# Editing a nanobody against ArsD

The target was ArsD, an arsenite efflux transporter metallochaperone from Domibacillus.

Target sequence: MTTIHIFDPAMCCSGTCGPRVDPELARVAASVHMWQEKGAHIKRFNLADHSEAFLENETVHTLMQEKGPGILPIIFLNGEVVKERMYPTDAEFAEWLGAEAGSLQK

Starting nanobody, numbered sequentially along the chain: QVQLVQSGGGLVQAGGSLRLSCAASVRDASLLKMGWYRQAPGKQRELVADISVSGTTNYADSGKGRFTISRDNAKNTVYLQMNRLKPEDTAVYYCHARVWSGGMVDAWGQGTQVTVSS

Structure prediction before any mutation:
Amino acid sequence: MTTIHIFDPAMCCSGTCGPRVDPELARVAASVHMWQEKGAHIKRFNLADHSEAFLENETVHTLMQEKGPGILPIIFLNGEVVKERMYPTDAEFAEWLGAEAGSLQK
Amino acid sequence: QVQLVQSGGGLVQAGGSLRLSCAASVRDASLLKMGWYRQAPGKQRELVADISVSGTTNYADSGKGRFTISRDNAKNTVYLQMNRLKPEDTAVYYCHARVWSGGMVDAWGQGTQVTVSS
Repeated sequence: MTTIHIFDPAMCCSGTCGPRVDPELARVAASVHMWQEKGAHIKRFNLADHSEAFLENETVHTLMQEKGPGILPIIFLNGEVVKERMYPTDAEFAEWLGAEAGSLQK
Repeated sequence: QVQLVQSGGGLVQAGGSLRLSCAASVRDASLLKMGWYRQAPGKQRELVADISVSGTTNYADSGKGRFTISRDNAKNTVYLQMNRLKPEDTAVYYCHARVWSGGMVDAWGQGTQVTVSS
């Protein structure tokens, strides 16, 4: 079973952070949603909403202490860090998940 | 560095309403979440409600449906609207903030008394 955990940076929710939508964040959200609907095991943790998860994951906590919150996002594949500062591309999602989640009949 | 200044509170009769305010002054830190805890005499401090900078709210069961937390992002201020107050809501209410400042830090306001008379 392939598991992806994504540790996201905090998001500003005020009107001063503005209506500007980051196309990369929109792409990632759409890709995660699509793969989850296909049964993929993807979880996201936001620094603002899920700060306890950041404390409880020793690797995340250490990386943030050493490199600061600018290290986010941090991407785990089956418990191991595979990317820092960058989200997975659509090709990476397909590579990691496609054989397991998307290849099942029905 | 984070400093929290509370206002509001006081004495109100059962069934009444109060609004608590907490303004955050943040320097060299990233604010993540603010909220309210309360502590009644002889009891442990308990969460009432919190709201993250992304706008996600969380409510304890004791006040759910009666209490509303909100945030004014322009002022770094959170509000707790407390309606249909009961004598068991009597407590000292503490503003809380969680921030990242070279590590995860929790900061607390001075506390404000809320007394609900029957």

Nothing here was measured in a lab: both the structures and the effects of the edits are computed predictions.

## The target loop around Asp49

The first variant, L32F+S54V, brought a large predicted loss. In the starting design, Leu32 in CDR1 rested against the target's Leu47, and Ser54 in CDR2 made a hydrogen bond to the target's Asp49. The variant could not be placed on the target with confidence. Valine has no hydroxyl to keep that bond, and phenylalanine may have been too bulky, so either edit could have been responsible.

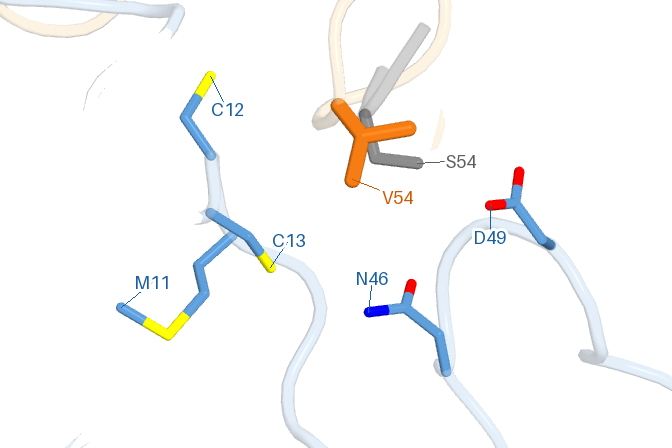
S54V near the target's Asn46 and Asp49, with the old side chain gray, the new one orange and target residues blue. The close-ups each come from a single predicted structure, whose polar contacts are dashed; the text follows the consensus of the predictions, so the two can differ.

S52D+V53W+R98E was also a large predicted loss. The binder's Ser52 had lain against the target's Ala48 and hydrogen bonded to its Asp49, while Val53 only grazed the surface. Arg98 in CDR3 had formed a hydrogen bond with the target's Ser51 and a salt bridge with its Glu52. No reliable complex emerged. Charge repulsion is a likely reason, since the edits put two acids opposite acidic target residues, though the big tryptophan may have contributed.

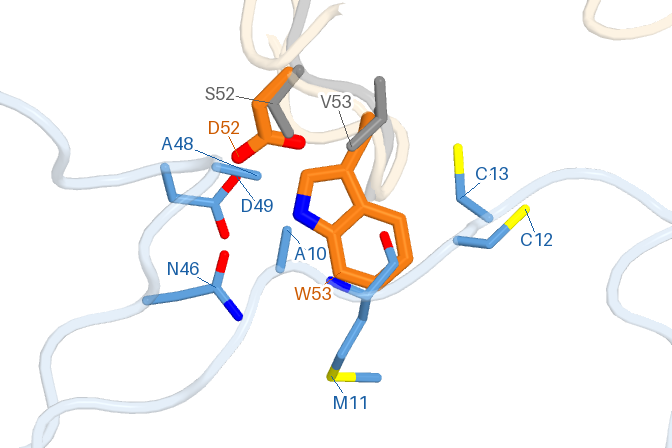
V53W and S52D laid onto the earlier design's pose, near the target's Ala10, Met11, Ala48 and Asp49.

S30L+S52R gave a predicted gain and became the running best. Ser30 in CDR1 had made no lasting contact, whereas leucine just reached the target's Leu47. Arg52 stayed against the target's Ala48 and hydrogen bonded to the backbone of its Asp49. The unedited binder residue Lys33 also picked up a salt bridge with the target's Glu52. Positive charge plausibly suited this acidic patch, but the credit could not be divided between the edits.

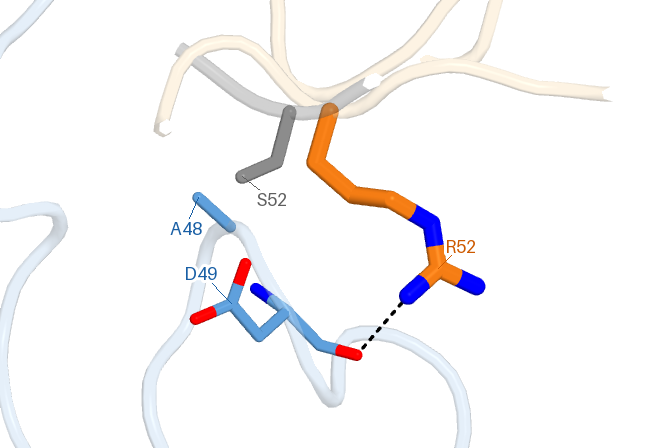
S52R beside the target's Ala48 and Asp49.

With L30F+K33M+S54A came a large predicted loss, and the binding position became uncertain. Methionine removed the charge that binder Lys33 had offered the target's Glu52, and alanine removed the hydroxyl that Ser54 had offered its Asp49. Giving up both polar links probably mattered, although the larger ring at position 30 could not be judged separately.

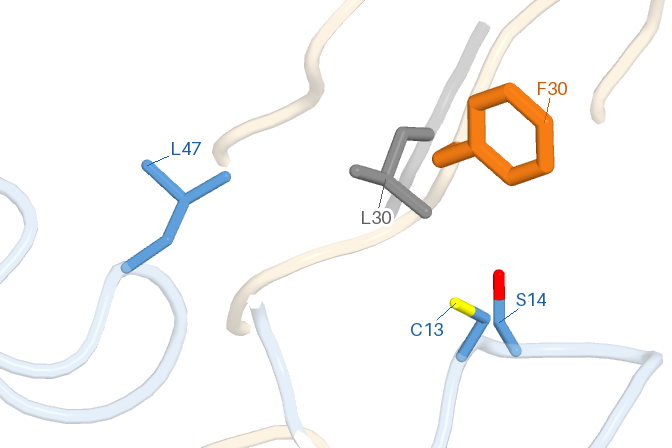
L30F laid onto the earlier design's pose, near the target's Cys13, Ser14 and Leu47.

L30R+S54D+T56Q likewise produced a large predicted loss. Binder Leu30 and Thr56 had only brushed the target, so the clearest sacrifice was the hydrogen bond from Ser54 to the target's Asp49. Aspartate normally cannot donate such a bond and would face a like charge. That is a chemical inference, as the variant yielded no trustworthy complex to inspect.

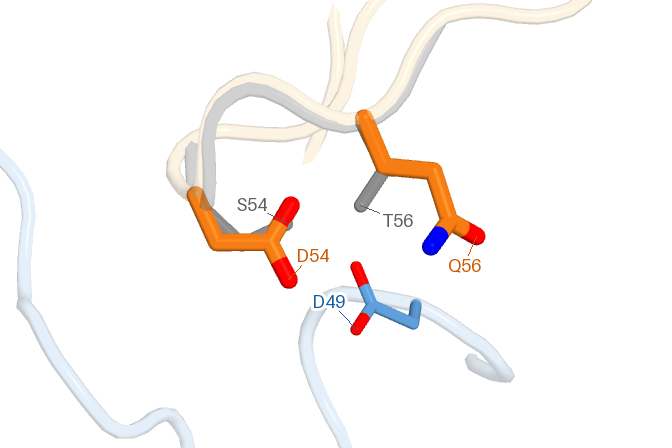
S54D and T56Q laid onto the earlier design's pose, beside the target's Asp49.

## CDR3 and the target's helices

T56Y+W100S resulted in a large predicted loss. Trp100 in CDR3 had spread across the target's His61, Met64, Gln65 and Pro69, a helical surface that serine is far too small to cover. Losing that coverage may explain why no dependable arrangement was found, though tyrosine also added bulk at binder position 56, near the target's Asp49.

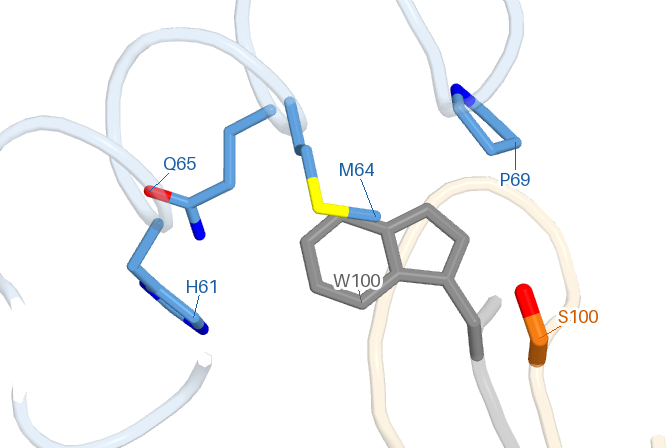
W100S laid onto the earlier design's pose, with the target's His61, Met64, Gln65 and Pro69.

The outcome for L31Y+G102S was a large predicted loss. Neither leucine nor tyrosine at CDR1 position 31 held a contact. In CDR3, Gly102 had skimmed the target's Gln65, and serine added a hydrogen bond to it through the binder's backbone. Meanwhile, binder Arg52 slipped away from the target's Ala48. These modest changes did not account for so large a drop.

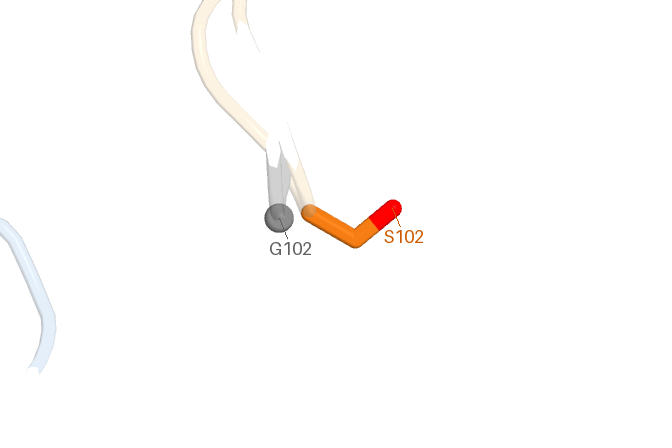
G102S, with no target residue close enough to be drawn.

R52I+W100Y led to a large predicted loss, with no convincing fit to the target. Isoleucine at binder position 52 lacked the side-chain donor that serine and arginine had each offered the target's Asp49. Tyrosine kept position 100 aromatic, but had less area than tryptophan to lay over the target's Met64 and its neighbours. Either shortcoming might have been enough.

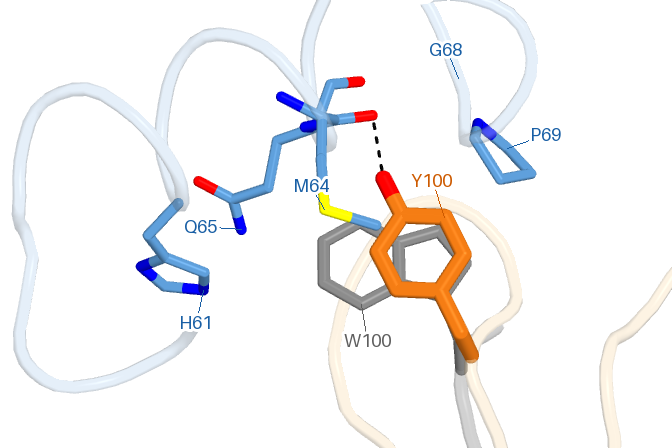
W100Y among the target's His61, Met64, Gln65, Gly68 and Pro69.

A large predicted loss followed S54N+M104Y. Met104 in CDR3 had nestled against the target's Ser51 and Leu55, where a rigid ring might fit less easily than a flexible chain. Asparagine could in principle have replaced Ser54 as a donor to the target's Asp49, but it has a different reach. The modelled complex was too uncertain to show which edit caused the trouble.

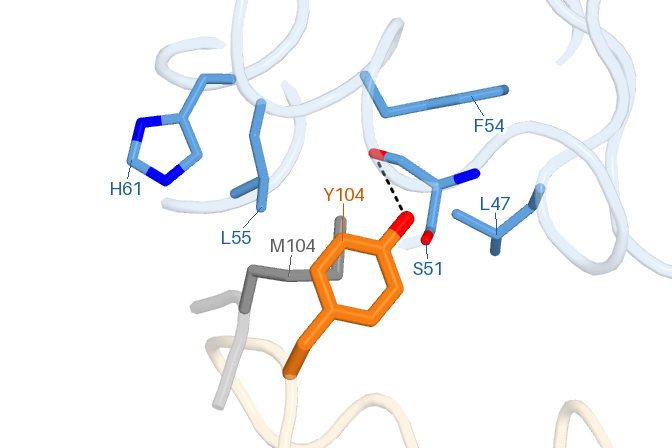
M104Y near the target's Leu47, Ser51, Phe54, Leu55 and His61.

V53S+W100N+G103Q scored as a large predicted loss too. Binder Val53 had lightly touched the target's Cys12 and Ala48, and Gly103 its His61 and Gln65, so the main contact at stake was again that of Trp100. A small polar amide seems a poor substitute for its broad ring. With three edits and no settled binding position, however, that explanation remained tentative.

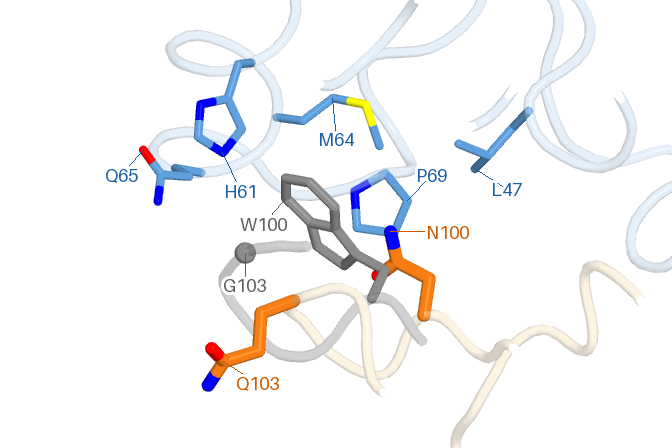
W100N and G103Q near the target's Leu47, His61, Met64, Gln65 and Pro69.

## The acidic patch and its neighbours

R52S+V99Y delivered a predicted gain and took over as the running best. Back at binder position 52, serine kept the contact with the target's Ala48 and hydrogen bonded to its Asp49. Position 99 in CDR3 made no stable contact as valine or tyrosine. Elsewhere, binder Leu30 settled against the target's Pro69, while Lys33 lost its salt bridge to the target's Glu52. The contacts did not clearly explain the gain, but that bridge was evidently dispensable here.

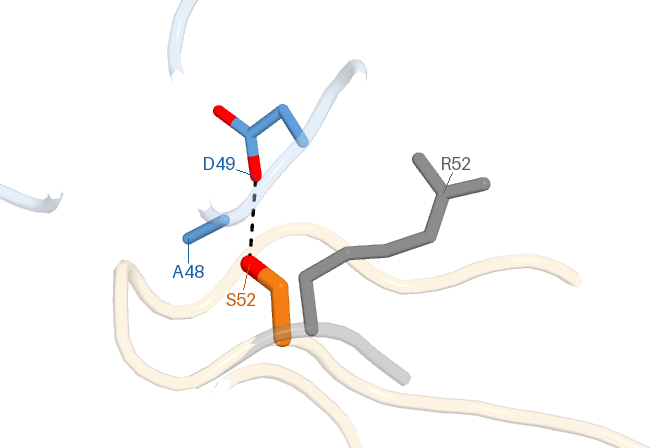
R52S beside the target's Ala48 and Asp49.

For R98Q+G102A, the result was a large predicted loss. Binder Gln98 preserved the hydrogen bond to the target's Ser51 but, being neutral, gave up the salt bridge to its Glu52. Ala102 grazed the target's Gln65 just as glycine had. The missing charge pair was the most visible explanation, although an effect of alanine on the shape of CDR3 could not be excluded.

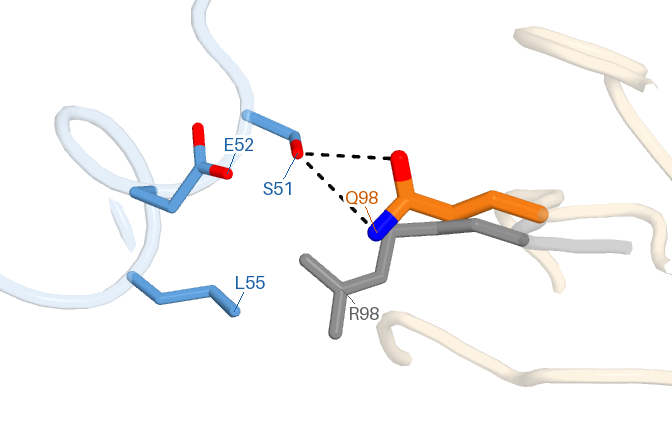
R98Q facing the target's Ser51, Glu52 and Leu55.

K33R+V53N+S54H earned a predicted gain, and all three edits went into the running best. Binder Lys33 had been left without a regular partner, but arginine formed a salt bridge with the target's Asp49. Where Val53 had made only glancing contact, asparagine sat against the target's Ala10 and hydrogen bonded to its backbone. His54 retained serine's hydrogen bond to the target's Asp49 and also leaned on its Met11 and Cys12. Binder Thr56 drew closer to that aspartate as well. Together, the edits appeared to engage another target loop while strengthening the hold on Asp49.

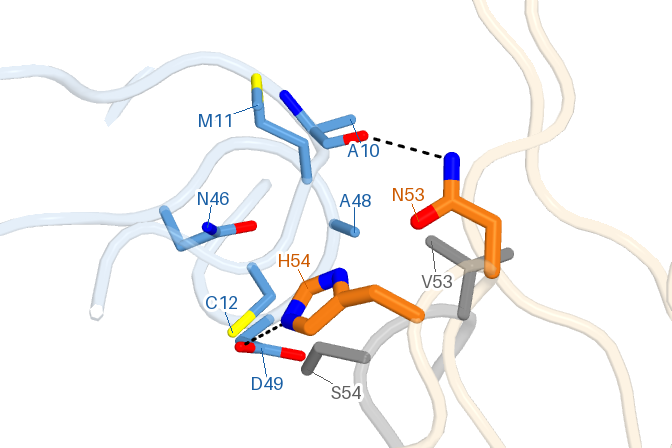
S54H and V53N with the target's Ala10, Met11, Cys12, Asn46, Ala48 and Asp49.

## The target loops around Ala10 and Asp49

R33F+H54K caused a large predicted loss, leaving the complex poorly defined. Phenylalanine could not maintain binder Arg33's salt bridge to the target's Asp49. Lysine at position 54 offered a positive charge, but lacked the flat ring that histidine had set against the target's Met11 and Cys12. Simply having a cation nearby was apparently not enough.

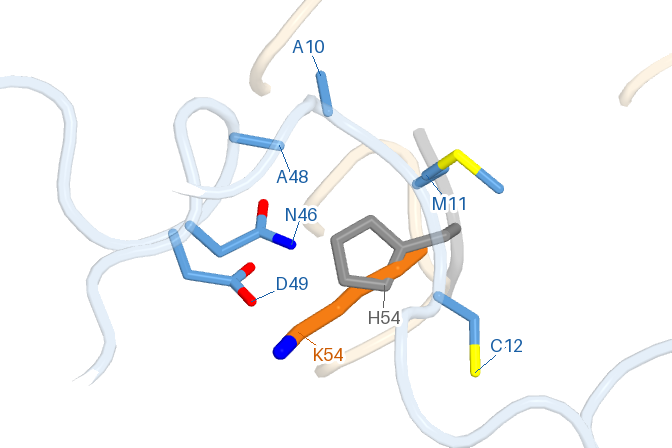
H54K laid onto the earlier design's pose, near the target's Met11, Cys12 and Asp49.

L32F+R33K looked conservative, yet it was a large predicted loss. Binder Leu32 had fitted against the target's Leu47 and Ala48, and Arg33 had paired with its Asp49. The variant could not be positioned reliably. Lysine had been tolerated in earlier designs, whereas both variants with Phe32 lost their footing. This suggested crowding by the ring, though lysine may also have suited the remodelled surroundings less well.

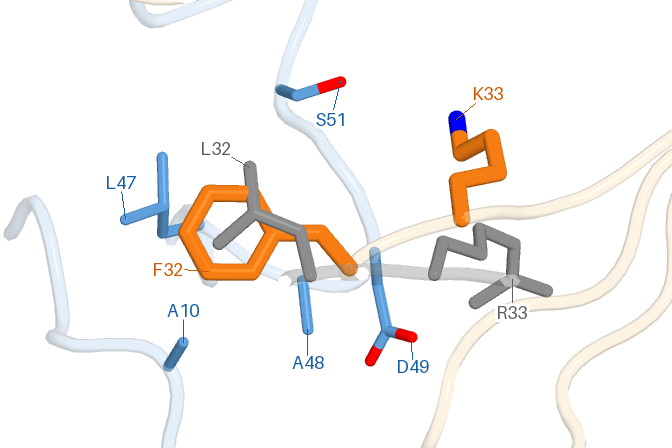
L32F and R33K near the target's Ala10, Leu47, Ala48, Asp49 and Ser51.

R33K+R98L ended in a large predicted loss. Binder Lys33 only brushed the target's Ala48 and did not reproduce arginine's bridge to its Asp49, perhaps because it is shorter and has fewer donors. Leu98 kept a faint contact with the target's Ser51 but lost both the hydrogen bond to it and the bridge to Glu52. Both of the target's acids were thus left without their salt bridges.

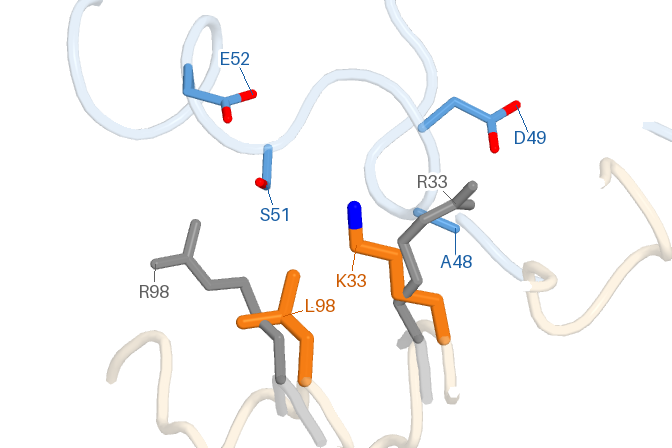
R98L and R33K with the target's Ala48, Asp49, Ser51 and Glu52.

N53S+H54S+M104L registered a large predicted loss. Binder Ser53 lost asparagine's bond to the backbone of the target's Ala10 and merely skimmed that loop. Ser54 still bonded to the target's Asp49, but gave up histidine's fit against Met11 and Cys12. Leu104 kept methionine's partners, the target's Ser51 and Leu55. Binder Thr56 and Trp100 also loosened from the target's Asp49 and His61, respectively. The shorter CDR2 side chains seemed the likeliest cause, though leucine was not cleared.

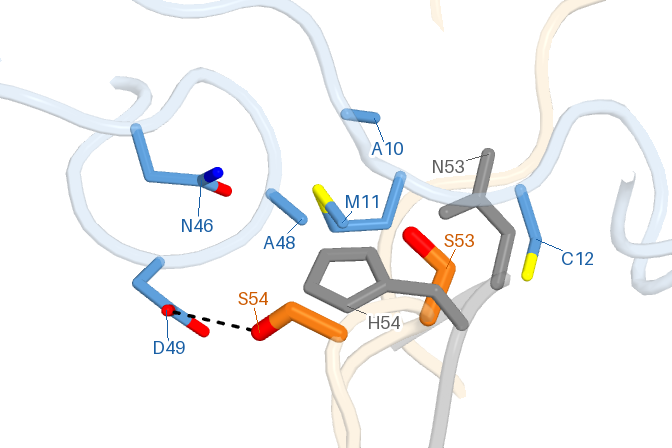
H54S and N53S near the target's Ala10, Met11, Cys12 and Asp49.

T56A+R98T came out as a large predicted loss. Alanine reduced binder Thr56's contact with the target's Asp49 to a light touch, and Thr98 held neither of arginine's partners, the target's Ser51 and Glu52. Binder Ser52 also lost its grip on the target's Ala48 and Asp49, and Asn53 lost its bond to the target's Ala10 backbone. The spread of the damage suggested that these contacts supported one another.

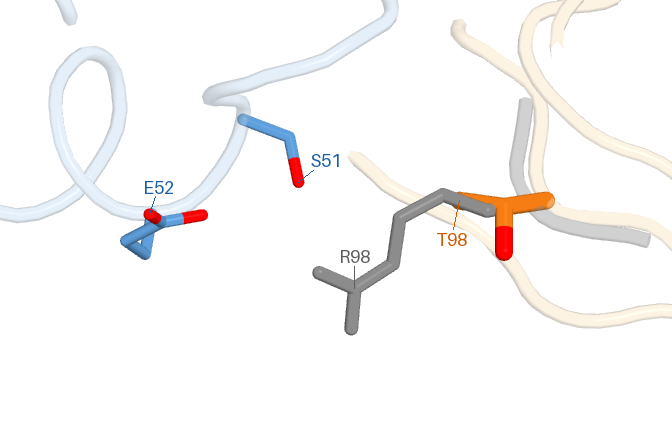
R98T opposite the target's Ser51 and Glu52.

## The whole interface

The overall best was the design reached with K33R+V53N+S54H. It differed from the start by S30L+K33R+V53N+S54H+V99Y, a large predicted gain in all, and its interface was modelled with confidence.

Its sequence: QVQLVQSGGGLVQAGGSLRLSCAASVRDALLLRMGWYRQAPGKQRELVADISNHGTTNYADSGKGRFTISRDNAKNTVYLQMNRLKPEDTAVYYCHARYWSGGMVDAWGQGTQVTVSS

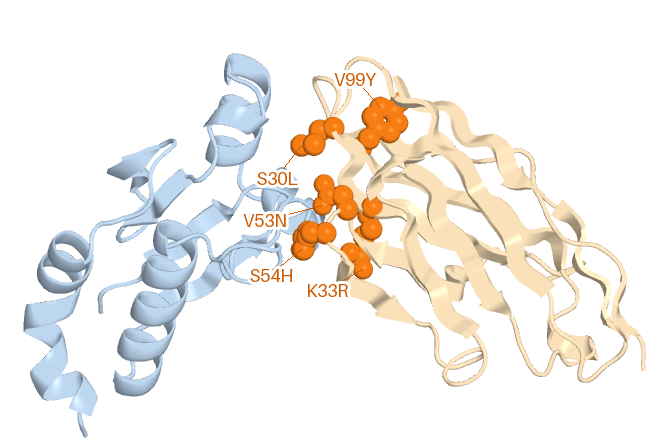
The whole final complex, with the target pale blue, the binder pale orange and side chains that differ from the start as orange spheres.

Since edits always came in groups, the preferences at single positions are inferences. The predictions favored meeting the target's two acids with arginines: binder Arg33 for Asp49, and Arg98 for Glu52 and neighbouring Ser51. They also favored surrounding the target's Asp49 with polar CDR2 side chains, with Ser52 and His54 as hydrogen bond partners and Thr56 alongside. On the adjacent target loop, the preferred pair was binder Asn53, bonding to the Ala10 backbone, and His54, whose ring covered Met11 and Cys12.

The rest of the modelled interface called for nonpolar side chains of suitable size. Binder Trp100 spanned the target's His61, Met64, Gln65 and Pro69, with Leu30 also against that proline. Binder Leu32 met the target's Leu47 and Ala48, and Met104 met its Ser51 and Leu55.

The predictions argued against acids facing the target's Asp49 or Glu52, and against nonpolar replacements for the binder residues that bonded to them. Every variant that replaced binder Arg98 or Trp100 suffered a large predicted loss, as did those with an aromatic ring at position 32 or 104, or a replacement for Gly102. The favored route was to keep those anchors and add contacts while preserving the hydrogen bonds to the target's Asp49.